# A nanobody against a PqqD family protein

The binder covers a largely helical surface of its target, a PqqD family protein from the Bacteroidota/Chlorobiota group. The surface includes a short strand leading into a helix, an acidic loop, and a second helix bearing several phenylalanines. Every structure here is computed, and every statement about binding is a prediction drawn from a modelled interface, with nothing measured.

Target sequence: MMMRQFEVPGYAAVSDTGFVFLGNTGETFNMNELAKEIYEQFKLHKNTDDIFNYVLENYEVDRQTFERDFDDFINRLLSFGLVKEL

Starting nanobody: EVQLVESGGGLVQAGGSLRLFCAASGFTVRHYEMAWLRQAPGKRREWVALITRRGRTKYADSVKDRFTISRDNAKNTVSLQMNSLKPEDTAIYFCARHGLIGFDLWGQGTQVTVSS

This is the structural model for those sequences.
């Protein structure tokens, strides 16, 4: 996992129920509980290495599987416009 | 080969109970958020119950206090205990794995029919 930095655009919002929506387009996305925590870490300007370590310390995950899932998650967030890479 | 297989569906009288089971293979259920959904004839699939990685449970209002989701990590299964069943609960019930975004693995479903 390479260290990368992202920002969350000001028009993106996360509801208490896990909906993430883009205020500029009205699109919504459904994140699970872990995904919401990861997304909050991006809002706090944490880099990918810090977030990866946070998940490994706080969740029981298979490291290799999560590494792939996390990379896929980031790519999907970029594709949906939910994050921008710095 | 990752797979979810539901079982335990059938015909039951209103007011009765039924327990559904979901067997997972190819992955460890406790590493994922797992859910039960259902689809009645002519309706879209709706969420019913969910169990998080840490074991918190959530329920749709329509089934709250009647249905209980649980997980057996040793058997790698998820189950749904359904009590006080109503004809409105008639549906195909699906077990699903919640990915970081959306549901990314589904079983084939098991039919539950509640007669009045």
């Amino acid at each position: 996992m390479m260290m990368r930095q992202f920002e969350v655009p000001g028009y993106a919002a996360v509801s208490d129920t896990g909906f993430v929506f883009l205020g500029n387009t009205g699109e919504t996305f459904n994140m699970n509980e872990l995904a919401k925590e990861i997304y909050e870490q991006f809002k706090l300007h944490k880099n990918t290495d810090d977030i990866f370590n946070y998940v490994l310390e706080n969740y029981e995950v298979d490291r290799q599987t999560f590494e792939r899932d996390f990379d896929d998650f980031i790519n999907r967030l970029l594709s949906f416009g939910l994050v921008k890479e710095l | 080969e990752v797979q979810l297989v539901e079982s335990g569906g059938g015909l039951v009288q209103a007011g009765g109970s039924l327990r559904l089971f979901c067997a997972a293979s190819g992955f460890t259920v406790r590493h994922y958020e797992m859910a039960w959904l259902r689809q009645a004839p002519g309706k879209r699939r709706e969420w019913v119950a969910l169990i998080t990685r840490r074991g918190r449970t959530k329920y749709a209002d329509s089934v709250k206090d009647r249905f209980t989701i649980s997980r057996d990590n040793a058997k790698n299964t998820v189950s749904l205990q359904m009590n006080s069943l109503k004809p409105e609960d008639t549906a195909i019930y699906f077990c699903a794995r919640h990915g970081l975004i959306g549901f990314d693995l589904w079983g084939q479903g098991t039919q539950v029919t509640v007669s009045s």

Residues are numbered sequentially along each chain, without an antibody numbering scheme. At the start, the binder's CDR1 meets target Glu60, Val61, Asn32 and Glu33, while CDR2 lies against target Glu33, Leu34, Asn58 and Tyr59. CDR3 runs along target Asn30 and Asn32 and reaches the helix carrying Phe73. Each trial alters the template, meaning the best design so far.

## CDR2 and the neighbouring CDR1

Trial 1 puts valine in place of binder Arg54, and the prediction is a loss in affinity. In the template, this CDR2 arginine hydrogen-bonds to the backbone of target Asn58 and rests against Tyr59. Valine is short and has no side-chain donor, so it probably cannot do either job. The variant has no reliable pose, and the template stays.

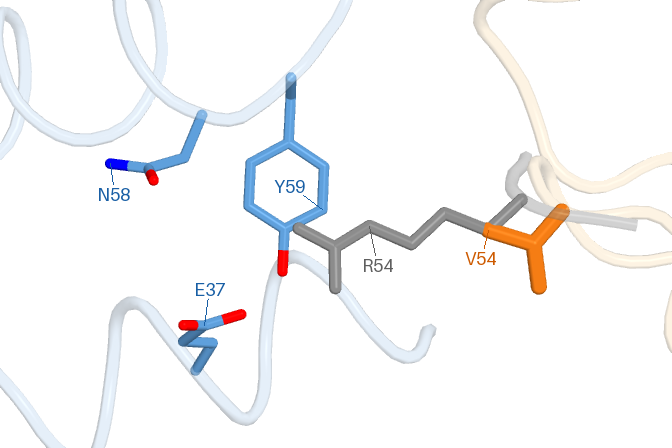
Valine in place of binder Arg54 near target Glu37, Asn58 and Tyr59, with the old side chain gray, the new one orange and target residues blue. Here and below, any dashes link polar atoms that lie close in one sampled model; the text counts only contacts that most of the models share.

With tyrosine in place of binder Lys58 in trial 2, the target is predicted to find a much looser partner. This CDR2 lysine sits close to target Lys36, so removing one of two like charges might seem helpful. Yet the model cannot place the variant with confidence. The contacts do not explain the result, and the lysine is kept.

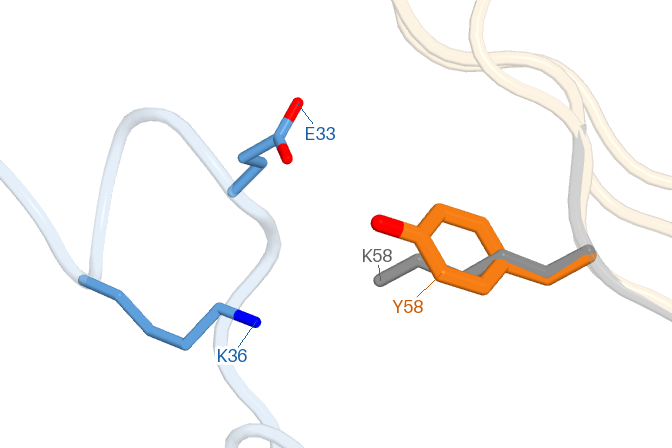
Tyrosine in place of binder Lys58, laid onto the earlier design's pose, with target Glu33 and Lys36.

Following trial 3, leucine in place of binder Tyr32, the target is expected to be bound worse than by the template. The tyrosine, in CDR1, only grazes target Thr65 and Asp69, and the variant's pose is uncertain. Such light contact hardly accounts for the loss, though the ring may help support the binder's own loops.

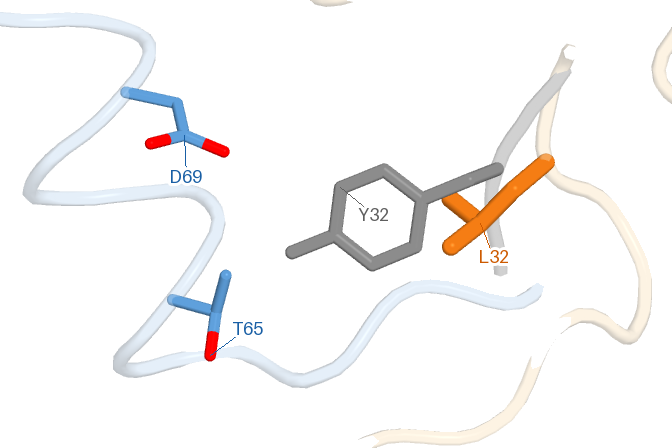
Leucine in place of binder Tyr32, with target Thr65 and Asp69.

In trial 4, glutamine in place of binder Arg54 renders the nanobody less potent in predicted binding. Glutamine could in principle donate a hydrogen bond to the backbone of target Asn58, but no dependable complex emerges. With both valine and glutamine falling short, arginine's reach or positive charge seems to matter beside target Tyr59.

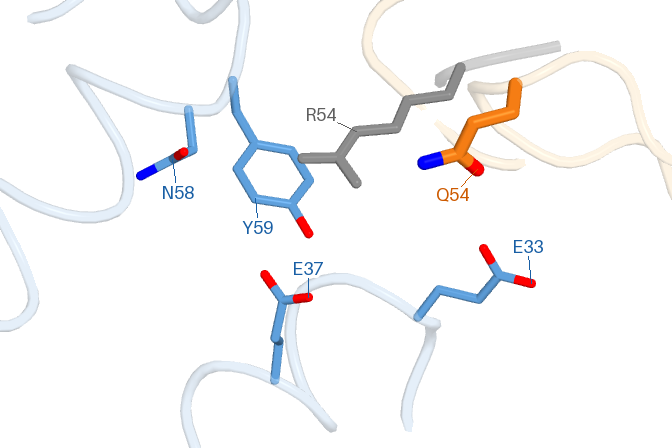
Glutamine in place of binder Arg54, with target Glu33, Glu37, Asn58 and Tyr59.

## CDR3 and CDR1 against the helices and loops

Trial 5, phenylalanine in place of binder Ile101, gives essentially no change in computed affinity. The CDR3 isoleucine lies against target Phe73, Arg76 and Phe80. The larger ring keeps these contacts and adds target Phe29, Leu77 and Leu82, but binder Leu100 loses its backbone hydrogen bond to target Asn32. The extra packing and the lost bond may cancel, and the template keeps isoleucine.

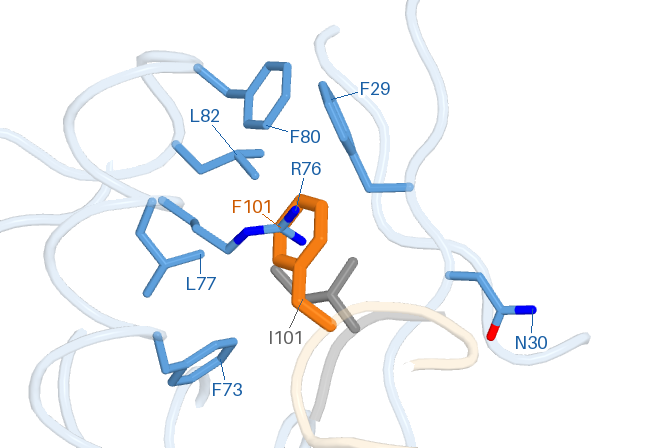
Phenylalanine in place of binder Ile101, with target Phe29, Phe73, Arg76, Leu77, Phe80 and Leu82.

If isoleucine is put in place of binder Gly99, as in trial 6, the modelled partnership becomes far looser. The glycine's backbone hydrogen-bonds to target Asn32, and the variant finds no settled position. A branched side chain probably crowds this close approach or restricts a backbone shape that glycine adopts easily.

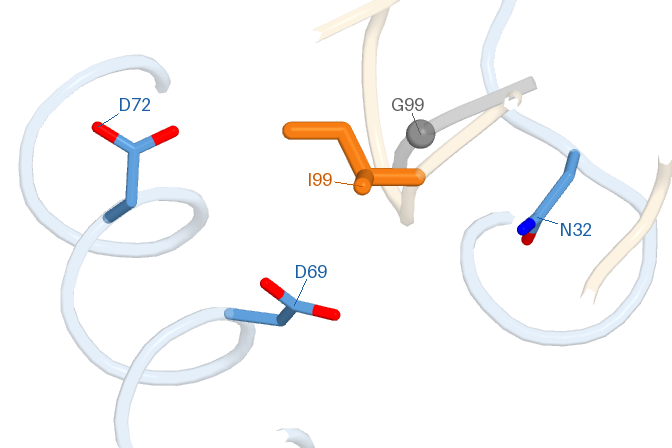
Isoleucine in place of binder Gly99, with target Asn32, Asp69 and Asp72.

After trial 7, arginine in place of binder His31, the target is predicted to be bound about as well as by the template. The CDR1 histidine packs against target Glu60 and Val61, whereas arginine trades that packing for a salt bridge to Glu60. Binder Arg30 already pairs with this glutamate in the template, so another positive partner may add little. Histidine stays.

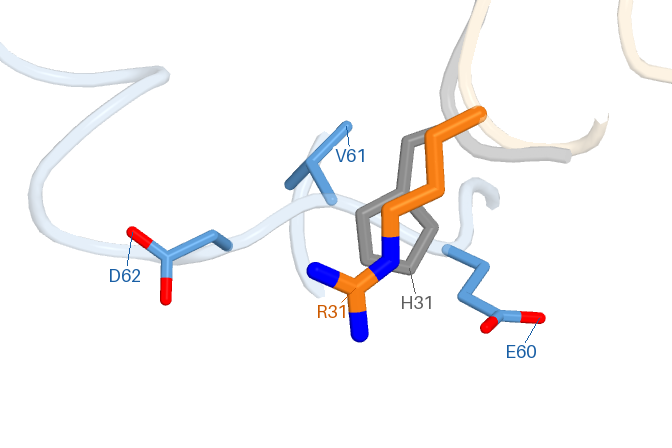
Arginine in place of binder His31, with target Glu60, Val61 and Asp62.

Arginine in place of binder Glu33, in trial 8, makes the nanobody a far less potent binder in the model. The CDR1 glutamate lies against target Asn32 and hydrogen-bonds to the backbone of the target's own Glu33, at the start of a helix. The variant has no trustworthy pose. Exposed backbone NH groups at a helix start suit a carboxylate, so a longer, positive side chain is probably a poor match.

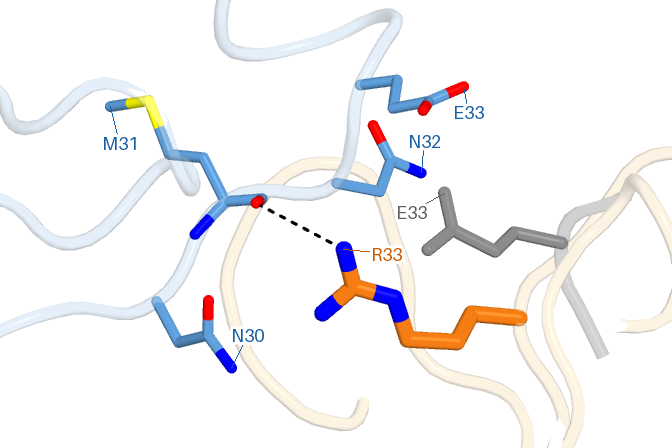
Arginine in place of binder Glu33, with target Asn30, Met31, Asn32 and Glu33.

## Around target Asn30, Asn32 and Glu33

Trial 9 combines glutamine in place of binder Arg54 with tyrosine in place of binder Arg56, and the predicted loss in affinity is large. These CDR2 arginines supply the hydrogen bond to target Asn58 and a salt bridge to target Glu33, respectively. Without them the binder's placement is unresolved. The pair fares worse than the glutamine alone, which suggests that the change at position 56 adds its own cost.

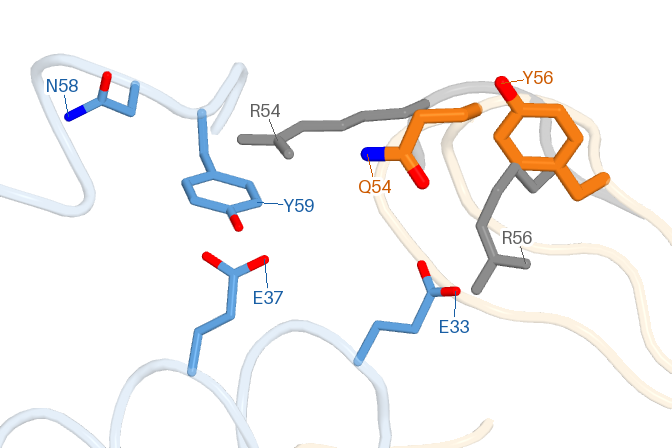
Glutamine and tyrosine in place of binder Arg54 and Arg56, with target Glu33, Glu37, Asn58 and Tyr59.

With lysine in place of binder His31 and threonine in place of binder Leu100, trial 10 is predicted to give the target a much looser partner. The histidine rests on the acidic loop. The CDR3 leucine packs among target Leu34, Ala35, Asp69 and Phe73 while its backbone bonds to that of Asn32. Threonine is small and polar for that mostly nonpolar site, but the variant has no reliable pose and neither substitution is tested alone, so the blame cannot be assigned.

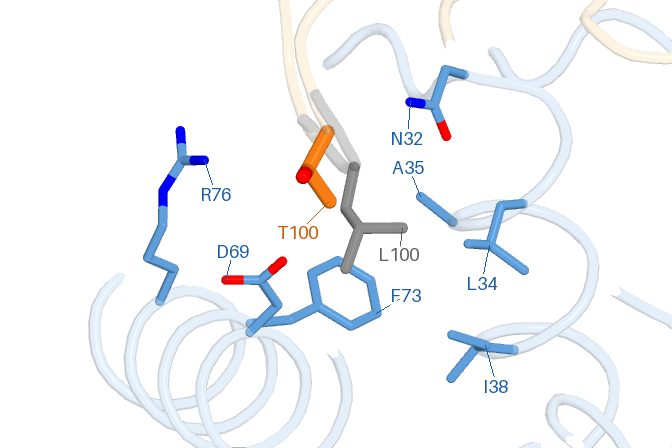
Threonine in place of binder Leu100, with target Asn32, Leu34, Ala35, Asp69 and Phe73.

Following trial 11, alanine in place of binder Arg56, the target is expected to be held less well than by the template. Alanine cannot form the salt bridge to target Glu33, and the modelled complex becomes uncertain. This single substitution supports the inference that the charge pair is useful.

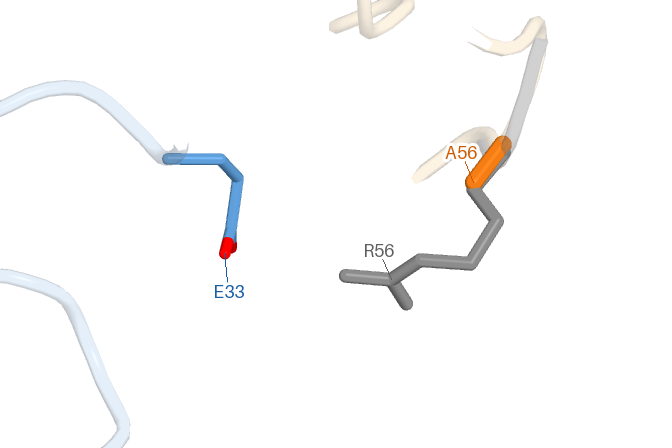
Alanine in place of binder Arg56, with target Glu33.

In trial 12, aspartate in place of binder Gly102 renders the nanobody more potent in predicted binding. The CDR3 glycine makes a backbone-to-backbone hydrogen bond with target Asn30. Aspartate preserves it, adds a side-chain bond to the Asn30 backbone and packs against target Phe29. Binder Ile101 also gains contact with Phe29 while losing Phe80. The short carboxylate appears well placed to secure the strand's edge, and this variant becomes the template.

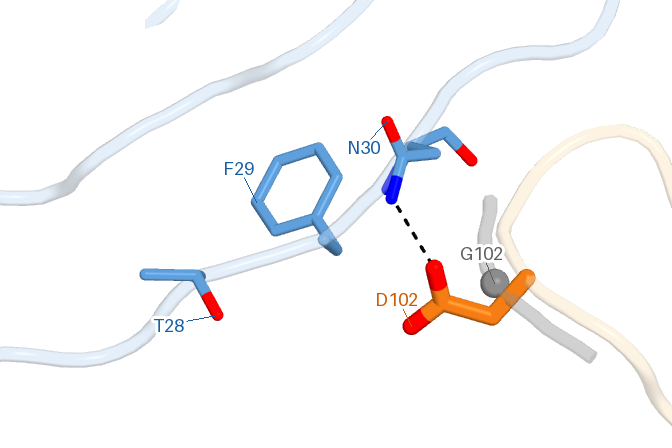
Aspartate in place of binder Gly102, with target Thr28, Phe29 and Asn30.

## The flank at target Tyr59

Trial 13, serine in place of binder Arg54, brings a computed loss in affinity. In the current template, the arginine forms a salt bridge with target Glu37 and still lies against Tyr59. Serine makes no lasting contact with the target, consistent with a need for length or positive charge here. It is not carried forward.

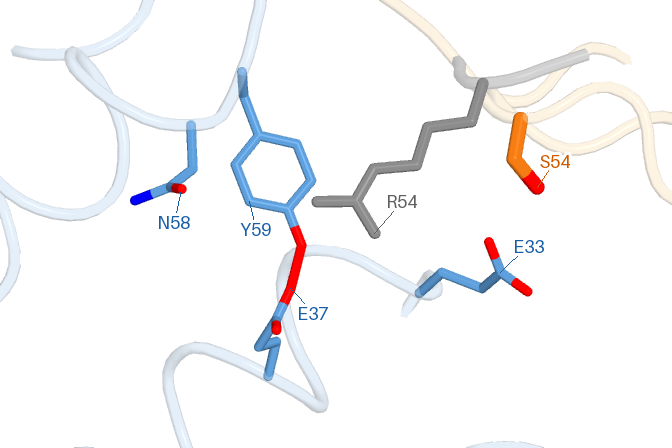
Serine in place of binder Arg54, with target Glu33, Glu37, Asn58 and Tyr59.

When trial 14 puts histidine in place of binder Tyr32 and lysine in place of binder Arg54, the target is predicted to find a tighter partner. Histidine gives up the tyrosine's faint touch on target Thr65 and Asp69 and makes no steady contact. Lysine keeps the packing against target Tyr59 without the Glu37 salt bridge, while binder Thr52 gains a hydrogen bond to target Glu33. That bond may contribute, but neither substitution can be credited separately. Both enter the template.

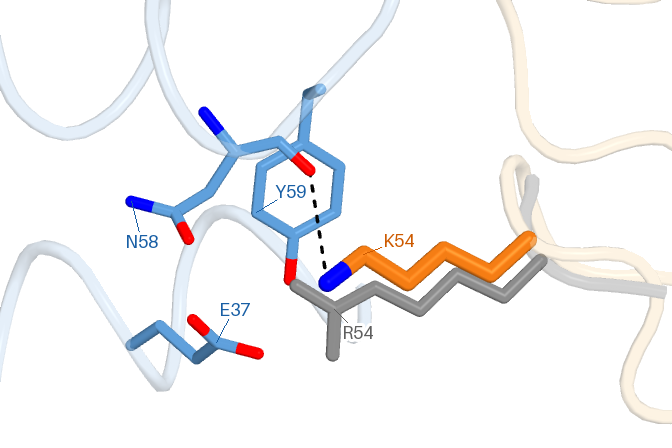
Lysine in place of binder Arg54, with target Glu37, Asn58 and Tyr59.

After trial 15, isoleucine in place of binder Arg53, the target is expected to be bound better than by the template. Both side chains pack against target Leu34 and Tyr59 from CDR2, so the contacts alone do not explain the gain. The arginine has no salt bridge here, and isoleucine may cover these hydrophobic neighbours without the cost of partly burying a charge. It joins the template.

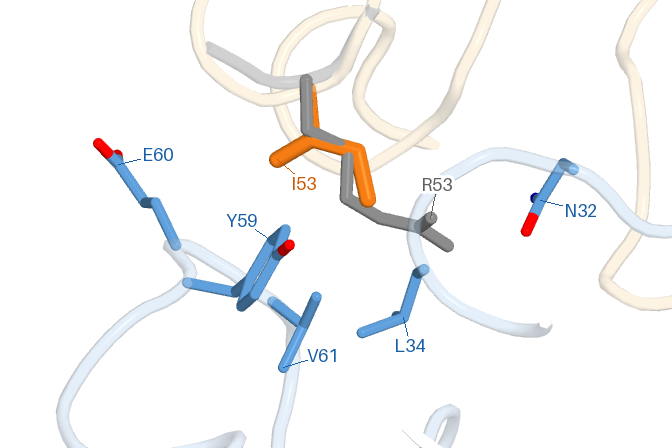
Isoleucine in place of binder Arg53, with target Asn32, Leu34, Tyr59, Glu60 and Val61.

## The target strand and the adjoining helix

In trial 16, proline in place of binder Glu33 together with valine in place of binder Leu100 leaves predicted binding far weaker. Proline lacks the carboxylate that bonds to the backbone of target Glu33, and valine has less reach toward target Leu34, Ala35 and Phe73. No convincing pose is found. Either substitution or both could be responsible, and neither is kept.

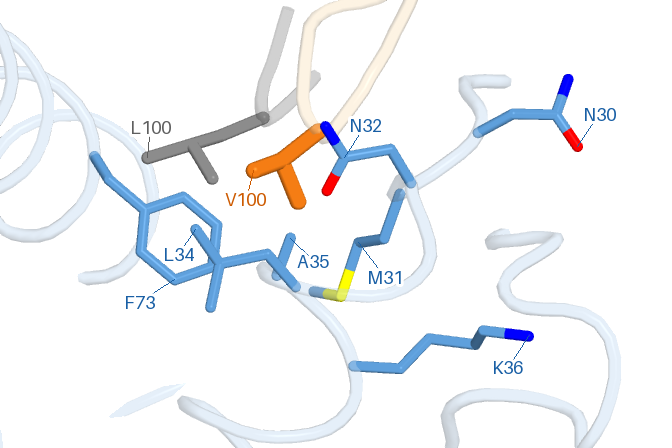
Valine in place of binder Leu100, laid onto the earlier design's pose, with target Asn32, Leu34, Ala35 and Phe73.

Trial 17, proline in place of binder His98, gives a large loss in modelled affinity. Proline keeps this CDR3 position's backbone hydrogen bond to target Asn32 but loses the histidine's packing against Asn30 and Asn32. Elsewhere, binder Glu33 gains packing on target Glu33 and a bond to the Leu34 backbone, and binder Lys58 forms a salt bridge with target Glu33. Meanwhile binder Thr52 loses its bond to target Glu33, Ile53 leaves target Leu34, and Ile101 leaves target Phe29. The interface appears to shift into a poorer fit despite its new polar contacts, and histidine stays.

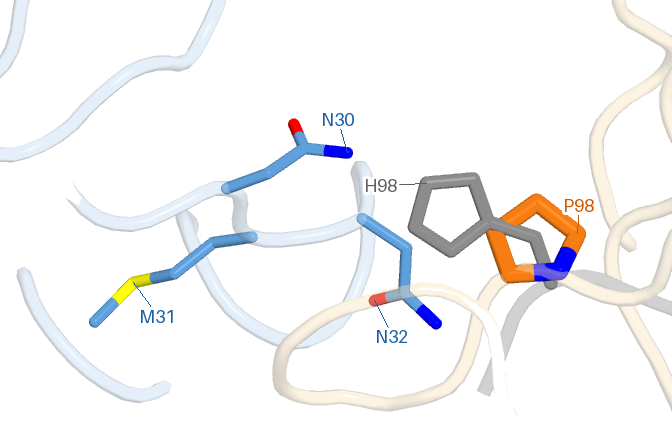
Proline in place of binder His98, with target Asn30, Met31 and Asn32.

With glutamine in place of binder Asp102 in trial 18, the target is predicted to find a far looser partner. The aspartate's hydrogen bonds to target Asn30 and its packing on Phe29 disappear, and glutamine only brushes target Asn30 and Arg76. Binder Lys54 gains a bond to the backbone of target Asn58, evidently too little to compensate. Since glycine also keeps the backbone pairing, the longer, neutral side chain probably fits poorly against the strand. Aspartate is retained.

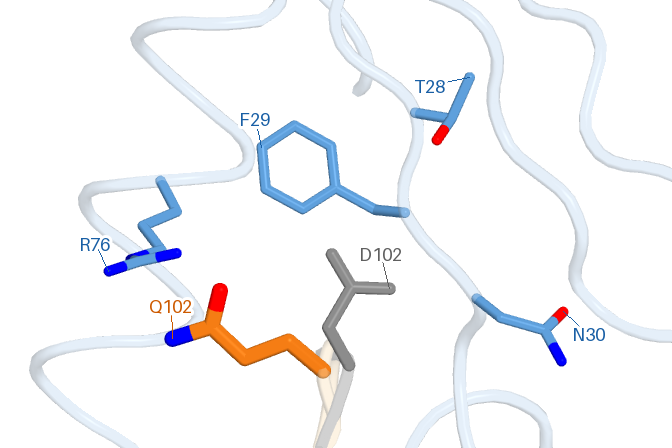
Glutamine in place of binder Asp102, with target Thr28, Phe29, Asn30 and Arg76.

## What the target wants from a binder

The best design is the template from trial 15, which differs from the start at His32, Ile53, Lys54 and Asp102. It is predicted to bind far better than the starting nanobody, and its interface is modelled with confidence.

Final nanobody: EVQLVESGGGLVQAGGSLRLFCAASGFTVRHHEMAWLRQAPGKRREWVALITIKGRTKYADSVKDRFTISRDNAKNTVSLQMNSLKPEDTAIYFCARHGLIDFDLWGQGTQVTVSS

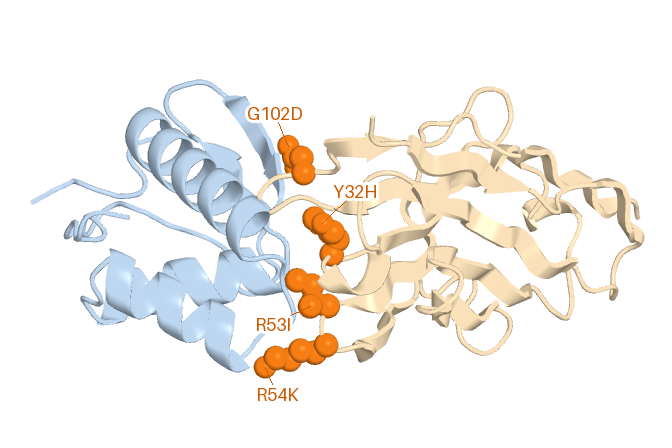
The whole final complex, with the target pale blue, the binder pale orange and the side chains that differ from the start as orange spheres.

The predictions favor a CDR3 that follows the target closely at Asn30 and Asn32, with histidine at binder position 98, glycine at 99 and aspartate at 102. Binder Leu100 covers target Leu34, Ala35 and Phe73, although its replacements are tested only in pairs. Position 101 accommodates either isoleucine or phenylalanine against the target's aromatic residues.

In CDR1 and CDR2, they favor binder Glu33 at the start of the target helix, Arg56 paired with target Glu33, and hydrophobic Ile53 against target Leu34 and Tyr59. Position 54 appears to need a long, positive side chain, with lysine supported only in combination with His32. Binder Arg30 pairs with target Glu60 but is never varied, and position 31 accepts histidine or arginine.

The predictions argue against bulk at binder position 99, proline at 98, glutamine at 102, charge reversal at 33, leucine at 32, and neutral replacements like those tried at 54 and 56. They also favor keeping binder Lys58 over tyrosine, despite the like charge nearby. Extra contacts seem to help only when the backbone hydrogen bonds and close packing around target Asn30 and Asn32 remain intact.